The starting design is an antibody Fv against an HTH cro/C1-type domain-containing protein from Weeksella.

Target: MKESDKAKRLILFLEEVRLKKNMSRYRLSKLTGLPESTIKRTLDFMNEPLLSNFLKIADALEVKVSAEVLNEASNK

Starting design: VH: QVQLVQSGAEVKKPGSSVKVSCKASGGNFNNMSIIWVRQAPGQGLEWMGRIAARFGTTNYAQKFQGRVTITADKSTTTAYMELSSLRSEDTAVYYCARRDTTSSHMNFDDWGQGTLVTVSS VL: DIQMTQSPSTLSASVGDRVTITCRASQSVDKALAWYQQKPGKAPKLLIYKASDLESGVPSRFSGSGSGTEFTLTISSLQPDDFATYYCQQLWDTRWTFGQGTKLEIK

The two are predicted to dock like this:
């Protein structure tokens, strides 16, 4: 799977959360401090988004972003 | 150009349910948020709820929580509003309207023609 | 829910008058406010969005202003076609509520 496909899936998840909360892209722009055009380009995946913009949008939507190190054996 | 065409007028008895349809033509249904608004005779506009078509996500006005169900069918580009446990106070014209969820314009620029629902014994 | 309160409830005016209708929100809605015109038996028609942006095809005698909790719709020179009921709507918070309406009547 290409890295852009994984990024697109993460962006689609943010868009799903935004729509579930009935939050406008205008409100998201105000909460994040990002321009409306940046919100649109990011959420429509018109180009690969900056990681910082992704994180700002996730924070405004109250989406936790985390990562795990994968191991050969289950570590739980 | 988006057009919204609603189902026809209905006469219902108290305690029954009504399901009104709203067919969207033109535009991209996946990018639509459809609201339902009613207007009792001589009264103002009252927001009932909405659905965002892409994921079927809904929000309802507190007054209608538990009595209203809004759904969407992507294959027919049609939204539905079902109101249960009807009372005479539910007699109203029911409107659907849409906005583009990908826009920051904050507007409902296309409206259906309205559906009169009359609740009488 | 954010409460939207319009004033006046009814306004009587003559052709050529300048009229102003106000809308107050119970909490800030930033500029996420729309104005609609409705004539009897017809669906509402969008006039203004984002508080001050004129919808395409709407006459320039209509204007909107405000931000936060207080908003105005102004008709600079009233025409016969403008006698209708006007509604504001907030689109900031999740439950997009309407004001109660302002009926604009011929004096």
């Amino acid at each position: 799977m290409k890295e852009s496909d994984k990024a697109k899936r993460l962006i689609l998840f943010l868009e799903e959360v935004r729509l579930k909360k009935n939050m406008s892209r205008y409100r998201l722009s105000k909460l994040t401090g990002l321009p409306e055009s940046t919100i649109k380009r990011t959420l429509d995946f018109m180009n690969e988004p900056l990681l910082s913009n992704f994180l700002k949008i996730a924070d405004a939507l109250e989406v936790k972003v985390s990562a795990e190190v994968l191991n050969e054996a289950s570590n739980k | 150009q988006v057009q919204l065409v609603q189902s026809g007028a209905e006469v219902k008895k108290p305690g029954s349910s009504v399901k009104v349809s709203c067919k969207a033509s033109g535009g991209n249904f996946n990018n639509m948020s459809i609201i339902w608004v009613r207007q009792a005779p001589g009264q103002g506009l009252e927001w009932m709820g909405r659905i965002a078509a892409r994921f079927g996500t809904t929000n309802y006005a507190q007054k209608f929580q538990g009595r209203v169900t809004i759904t969407a069918d992507k294959s027919t580009t049609t939204a539905y509003m079902e109101l249960s446990s009807l009372r005479s106070e539910d007699t109203a014209v029911y409107y659907c309207a849409r906005r583009d969820t990908t826009s920051s314009h904050m507007n409902f620029d296309d409206w259906g023609q309205g559906t009169l629902v009359t609740v009488s014994s | 829910d954010i409460q939207m309160t319009q004033s006046p409830s009814t306004l009587s005016a003559s052709v050529g008058d300048r009229v102003t209708i106000t809308c107050r929100a119970s909490q800030s809605v930033d500029k996420a406010l729309a104005w609609y015109q409705q004539k009897p038996g017809k669906a509402p028609k969008l006039l203004i969005y984002k508080a001050s942006d004129l919808e395409s095809g709407v006459p320039s005698r209509f204007s909107g202003s405000g931000s936060g909790t207080e908003f105005t719709l102004t008709i600079s020179s009233l025409q016969p076609d403008d006698f209708a009921t006007y509604y504001c709507q907030q689109l900031w918070d999740t439950r997009w509520t309407f004001g109660q309406g302002t009926k604009l009547e011929i004096k």

Residues are numbered sequentially along each chain. Heavy-chain CDR-H2 lies against the helix carrying target L19, while CDR-H3 reaches target R18, R25 and E36. The light chain gathers around target Y26, R27 and K30, and both chains meet target N22 in the loop between those helices. All structures and binding outcomes here are computational predictions, and none has been measured.

## Round 1

Problem: Heavy-chain N59 (CDR-H2) and light-chain W96 (CDR-L3) rest against target N22. Light-chain D30 (CDR-L1) hydrogen-bonds to target Y26 and pairs with K30. Is it correct that heavy-chain N59R with light-chain D30E/W96K is predicted to outperform the start?

Solution: Incorrect; it underperforms badly and yields no reliable pose. Long, positive side chains may suit the surroundings of N22 poorly, but no single change can be blamed.

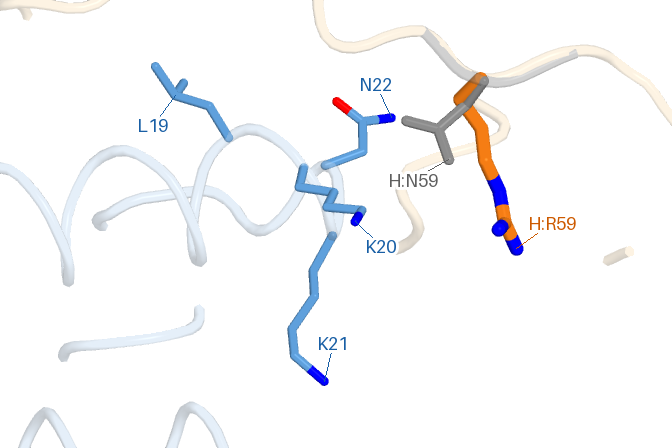
Heavy-chain N59R, laid onto the earlier pose near target L19, K20, K21 and N22, with the old side chain gray, the new one orange and target residues blue. The close-ups each come from a single predicted structure, whose polar contacts are dashed; some don't hold up in repeat predictions, and the text doesn't count them.

## Round 2

Problem: Heavy-chain T102 (CDR-H3) hydrogen-bonds through its backbone to target R25 and K40, as light-chain T94 (CDR-L3) does to N22. Judge heavy-chain T102I with light-chain T94N: does predicted binding drop?

Solution: Yes, sharply. The modelled pose is too uncertain to explain why, and the start remains the best design so far.

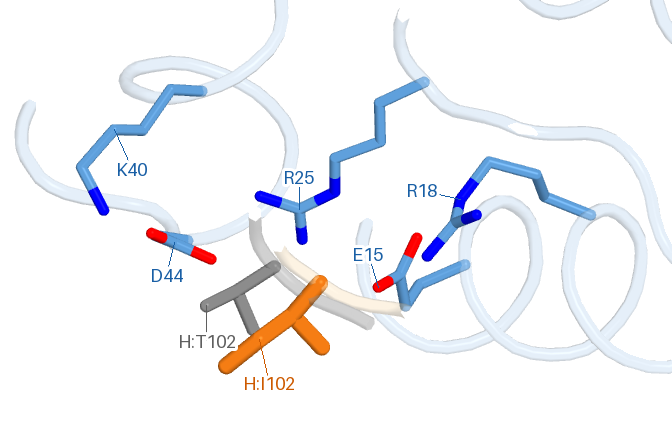
Heavy-chain T102I near target R18, R25, K40 and D44.

## Round 3

Problem: Light-chain K31 (CDR-L1) grazes target Y26, and light-chain T94 lies against N22. Is light-chain K31E/T94S expected to be a stronger binder or a weaker one?

Solution: A stronger one, and both changes are kept. Light-chain E31 forms a backbone hydrogen bond to Y26 and S94 retains the one to N22, although light-chain D93 loses its salt bridge with target R27. Trading lysine for glutamate may suit this basic patch, but the effects cannot be separated.

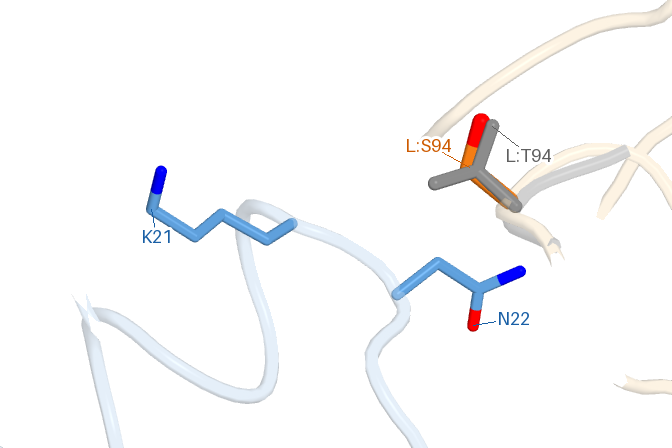
Light-chain T94S beside target K21 and N22.

## Round 4

Problem: Heavy-chain T57 (CDR-H2) touches target K20, heavy-chain R99 (CDR-H3) has no lasting target contact, and light-chain D30 meets Y26 and K30. Is heavy-chain T57V/R99H with light-chain D30Y predicted to bind more strongly?

Solution: Yes, and all three changes carry forward. Heavy-chain V57 covers L19 as well as K20, and heavy-chain N59 gains a hydrogen bond to N22. Light-chain Y30 lies against Y26 and K30 without the old hydrogen bond, while heavy-chain H99 makes no steady contact. Added nonpolar contact is a plausible cause.

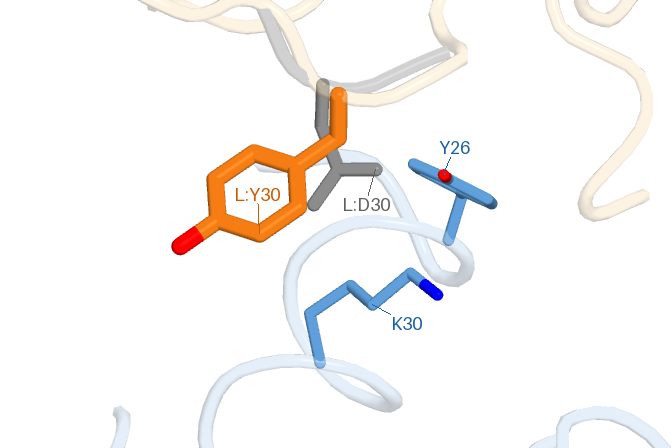
Light-chain D30Y beside target Y26 and K30.

## Round 5

Problem: Heavy-chain V57 covers target L19 and K20, heavy-chain S104 (CDR-H3) touches R25 and Y26 and hydrogen-bonds to E36, and light-chain S94 holds N22. Does predicted binding survive heavy-chain V57P/S104N with light-chain S94Q intact?

Solution: No, it weakens. Heavy-chain P57 and light-chain Q94 preserve their contacts, but heavy-chain N104 merely touches E36. The missing hydroxyl may matter, though proline could also strain CDR-H2.

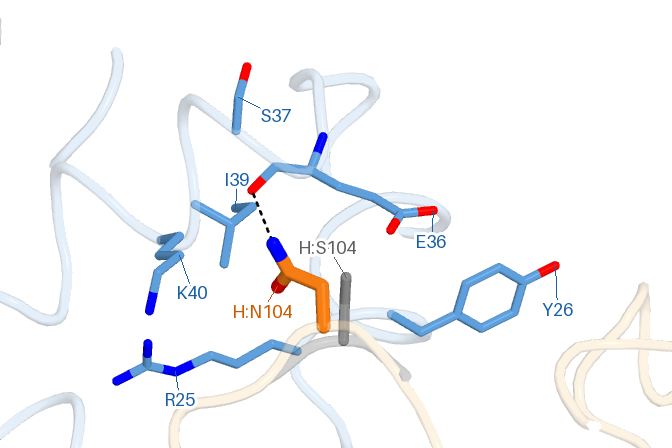
Heavy-chain S104N near target R25, Y26, E36 and K40.

## Round 6

Problem: Heavy-chain T102 leans on target R25, with backbone bonds to R25 and K40. True or false: heavy-chain T102I alone strengthens predicted binding.

Solution: False; it is essentially unchanged, so T102 stays. Isoleucine, also branched, keeps the R25 contacts but loses the K40 bond. This casts suspicion on light-chain T94N, or the combination, in round 2, although the background has since changed.

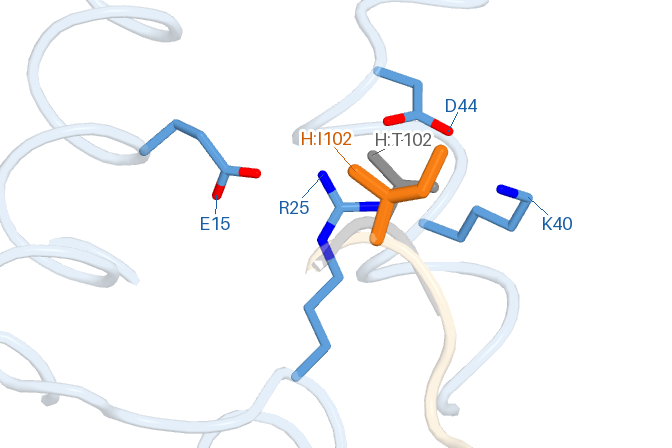
Heavy-chain T102I near target E15, R25, K40 and D44.

## Round 7

Problem: Heavy-chain T102 rests on target R25, light-chain Y30 on Y26 and K30, and light-chain W92 (CDR-L3) spans Y26, R27 and K30. Is it correct that heavy-chain T102S with light-chain Y30D/W92F is predicted to outperform the best design so far?

Solution: Incorrect; it falls far behind. Heavy-chain S102 keeps only its R25 backbone bond. Light-chain D30 pairs with R27, and F92 touches R27 alone. Uncovering Y26 and K30 probably hurts, and since earlier designs accommodate D30, the smaller ring at 92 is a suspect.

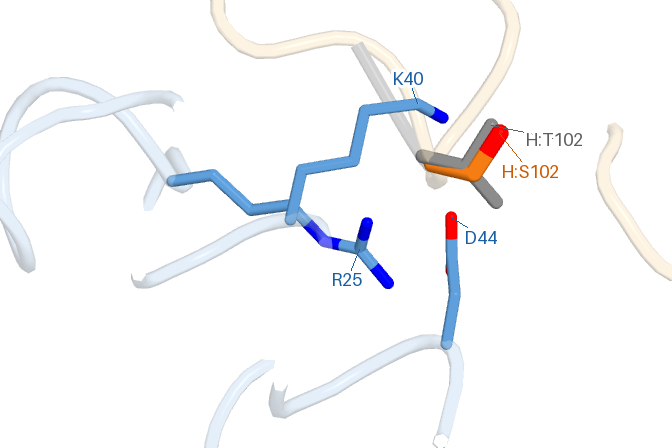
Heavy-chain T102S near target R25, K40 and D44.

## Round 8

Problem: Heavy-chain F55 (CDR-H2) lies across target L12, E15, E16 and L19, and heavy-chain M106 (CDR-H3) touches S24 and Y26. Judge heavy-chain F55D/M106Q: does modelled binding drop?

Solution: Yes, it drops. Heavy-chain D55 hardly reaches the helix, Q106 retains only S24, and heavy-chain A52 and V57 leave L19. Aspartate likely fits poorly beside leucines and glutamates, though it is not tested alone.

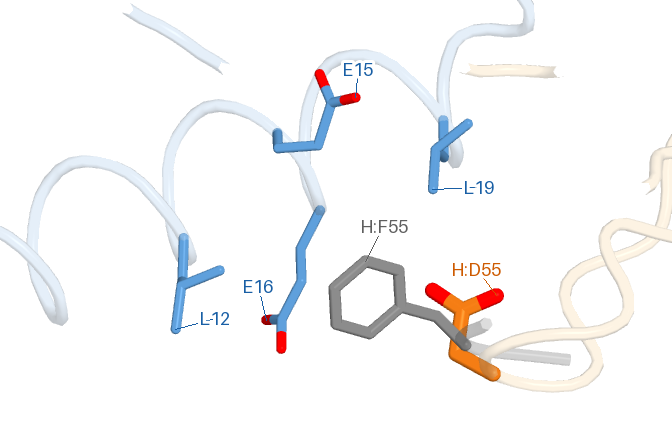
Heavy-chain F55D beside target L12, E15, E16 and L19.

## Round 9

Problem: Heavy-chain S104 sits among target R25, Y26 and E36. Is heavy-chain S104T expected to bind more strongly or more weakly?

Solution: Neither; it is equivalent, and S104 stays. Threonine preserves those contacts, including the E36 hydrogen bond, suggesting that either small hydroxyl side chain serves. Bonds to target N22 and K40 disappear elsewhere without evident cost.

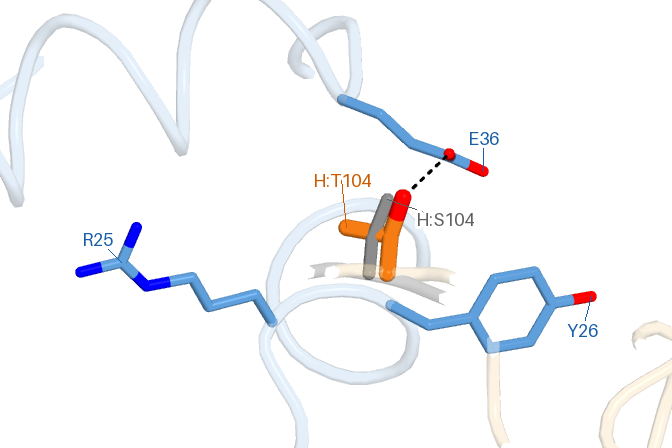
Heavy-chain S104T among target R25, Y26 and E36.

## Round 10

Problem: Light-chain Y30 lies against target Y26 and K30. Is light-chain Y30R predicted to bind more strongly?

Solution: No, it appears comparable and is not kept. Arginine touches Y26 but not K30, so the K30 contact from this position seems dispensable.

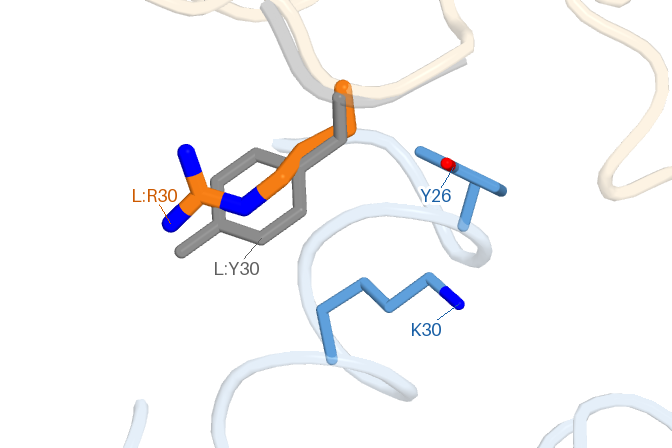
Light-chain Y30R beside target Y26 and K30.

## Round 11

Problem: Light-chain Y30 meets target Y26 and K30 without hydrogen-bonding to either. Does predicted binding survive light-chain Y30F intact?

Solution: Yes, intact, though without gain, so Y30 stays. Phenylalanine makes the same contacts, implying that the hydroxyl adds little.

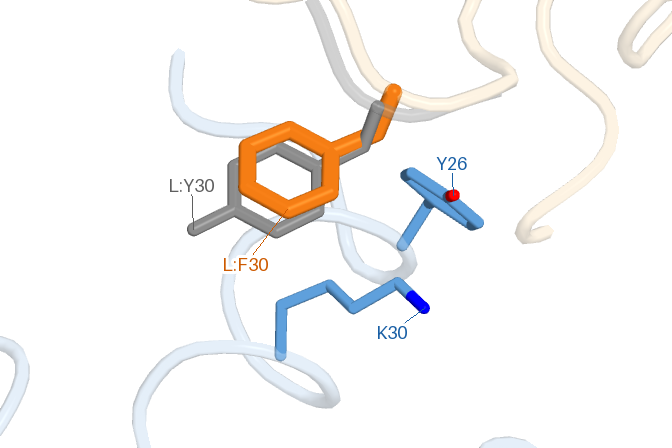
Light-chain Y30F beside target Y26 and K30.

## Round 12

Problem: Heavy-chain R50 (CDR-H2) and N59 hydrogen-bond to target N22, and R50 also to the L19 backbone. Heavy-chain T101 (CDR-H3) touches L19 and makes a backbone bond to R18. True or false: heavy-chain R50Q/N59L/T101Q strengthens predicted binding.

Solution: False; it is about the same, and the changes are set aside. Heavy-chain Q50 keeps only the N22 bond, L59 simply rests on N22, and Q101 adds hydrogen bonds to R18 and R25. Gains may offset losses.

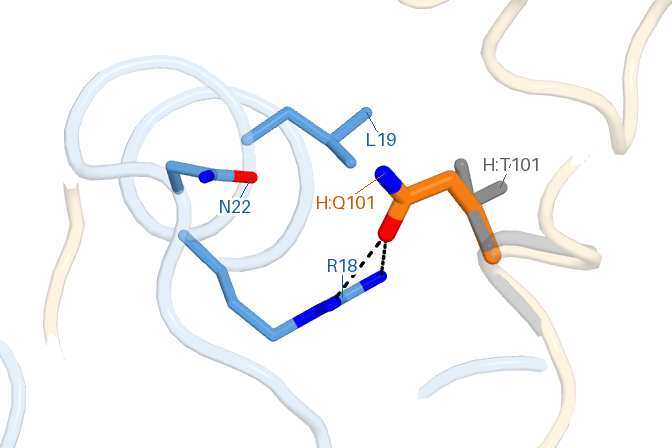
Heavy-chain T101Q near target R18, L19 and N22.

## Round 13

Problem: Heavy-chain N59 hydrogen-bonds to target N22, and light-chain A32 (CDR-L1) sits against Y26. Is it correct that heavy-chain N59E with light-chain A32V is predicted to outperform the best design so far?

Solution: Incorrect; it underperforms. Heavy-chain E59 scarcely meets N22, light-chain V32 loses steady contact, and CDR-H3 contacts rearrange. Charge at 59 or extra bulk at 32 could be responsible.

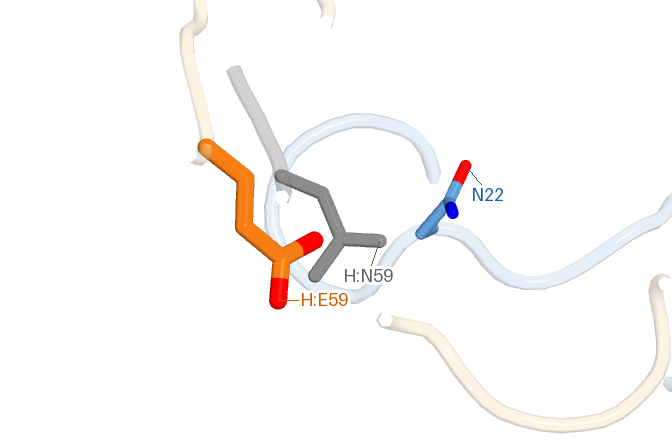
Heavy-chain N59E beside target N22.

## Round 14

Problem: Heavy-chain M106 touches target S24 and Y26. Judge heavy-chain M106P: does predicted binding drop?

Solution: No, it climbs, and the change is kept. Proline touches only S24, but heavy-chain H105 now lies against Y26 and hydrogen-bonds to E36. Heavy-chain S104 trades its packing on R25 and Y26 for a backbone-to-backbone bond with Y26. That bond also appears in weaker variants, so the likelier explanation is that proline steadies CDR-H3 with H105 engaged.

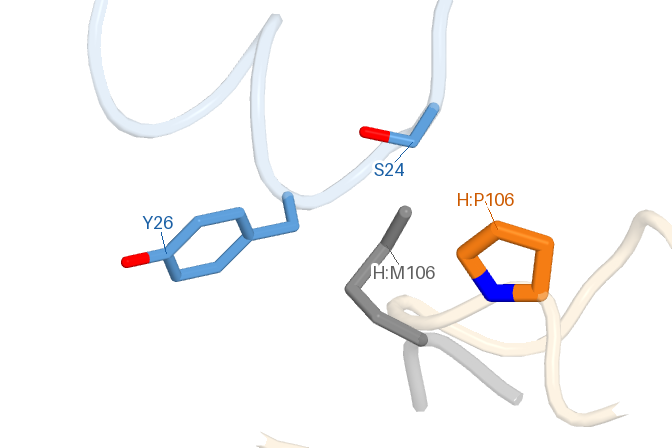
Heavy-chain M106P beside target S24 and Y26.

## Round 15

Problem: Heavy-chain S103 (CDR-H3) only brushes target R25. Is heavy-chain S103D expected to be a stronger binder or a weaker one?

Solution: Neither; it is equivalent, and S103 stays. Heavy-chain T102 gains contact with target D44, but the aspartate forms no salt bridge, probably because it remains too peripheral.

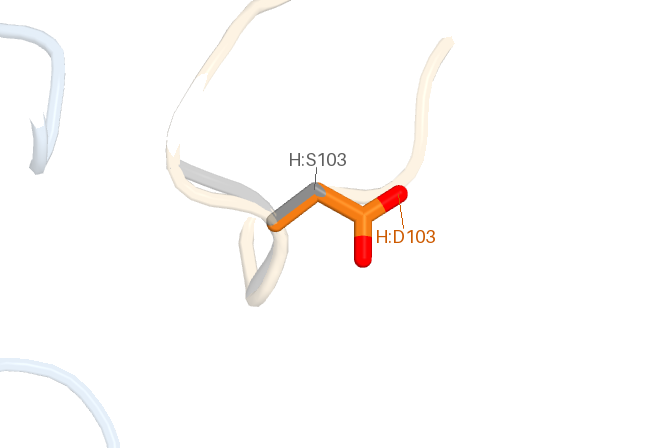
Heavy-chain S103D, with no target residue close enough to be drawn.

## Round 16

Problem: Heavy-chain R54 (CDR-H2) grazes target L12, heavy-chain F55 covers E15, E16 and L19, and light-chain W96 rests on N22. Is heavy-chain R54V/F55N with light-chain W96S predicted to bind more strongly?

Solution: No, it appears weaker. Heavy-chain V54 and N55 make only glancing contact, light-chain S96 makes none reliably, and heavy-chain A52 and V57 again leave L19. Losing the aromatic rings is the likely cost.

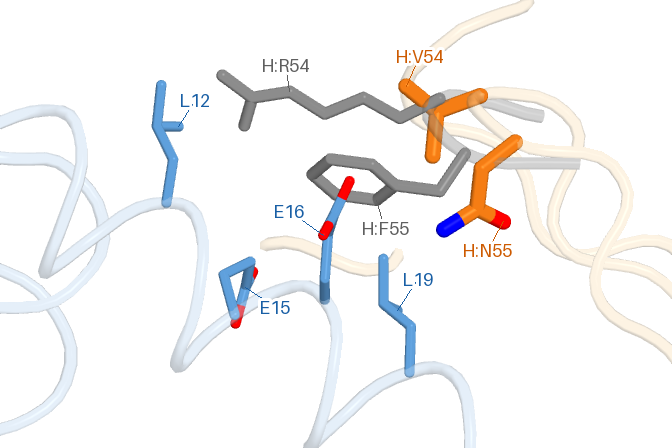
Heavy-chain R54V/F55N near target L12, E15, E16 and L19.

## What the predictions favor

The best design overall comes from round 14 and carries heavy-chain T57V/R99H/M106P with light-chain D30Y/K31E/T94S. It is predicted to bind far better than the start, with a confidently modelled interface.

Final design: VH: QVQLVQSGAEVKKPGSSVKVSCKASGGNFNNMSIIWVRQAPGQGLEWMGRIAARFGVTNYAQKFQGRVTITADKSTTTAYMELSSLRSEDTAVYYCARHDTTSSHPNFDDWGQGTLVTVSS VL: DIQMTQSPSTLSASVGDRVTITCRASQSVYEALAWYQQKPGKAPKLLIYKASDLESGVPSRFSGSGSGTEFTLTISSLQPDDFATYYCQQLWDSRWTFGQGTKLEIK

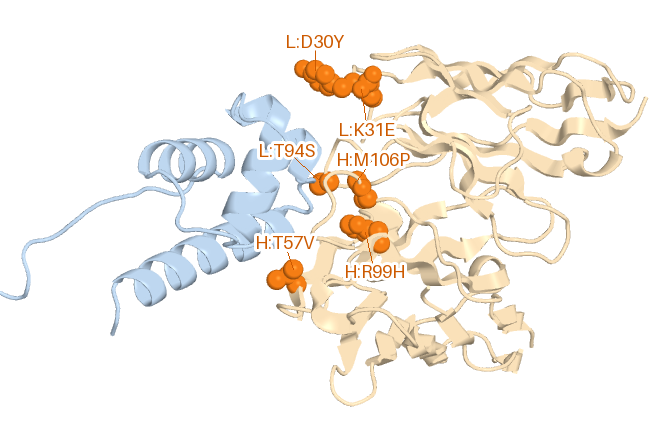
The final complex, with the target pale blue, the binder pale orange and side chains that differ from the start as orange spheres.

The predictions favor nonpolar cover for target L19, supplied by heavy-chain A52, F55 and V57. Target N22 takes hydrogen bonds from heavy-chain R50 and the backbone of light-chain S94, with heavy-chain N59 and light-chain W96 alongside. Around target Y26, they favor light-chain W92 and a small A32, while light-chain 30 accepts tyrosine, phenylalanine or arginine.

In heavy-chain CDR-H3, the backbone at 101 and 102 holds target R18, R25 and K40. A small hydroxyl side chain at 104 and histidine at 105 meet target E36, and proline at 106 is the only change shown to help on its own.

The changes to be wary of are replacing heavy-chain F55 or light-chain W92 or W96, and putting a charge at heavy-chain 59. Each accompanies weaker predicted binding, though always together with other changes.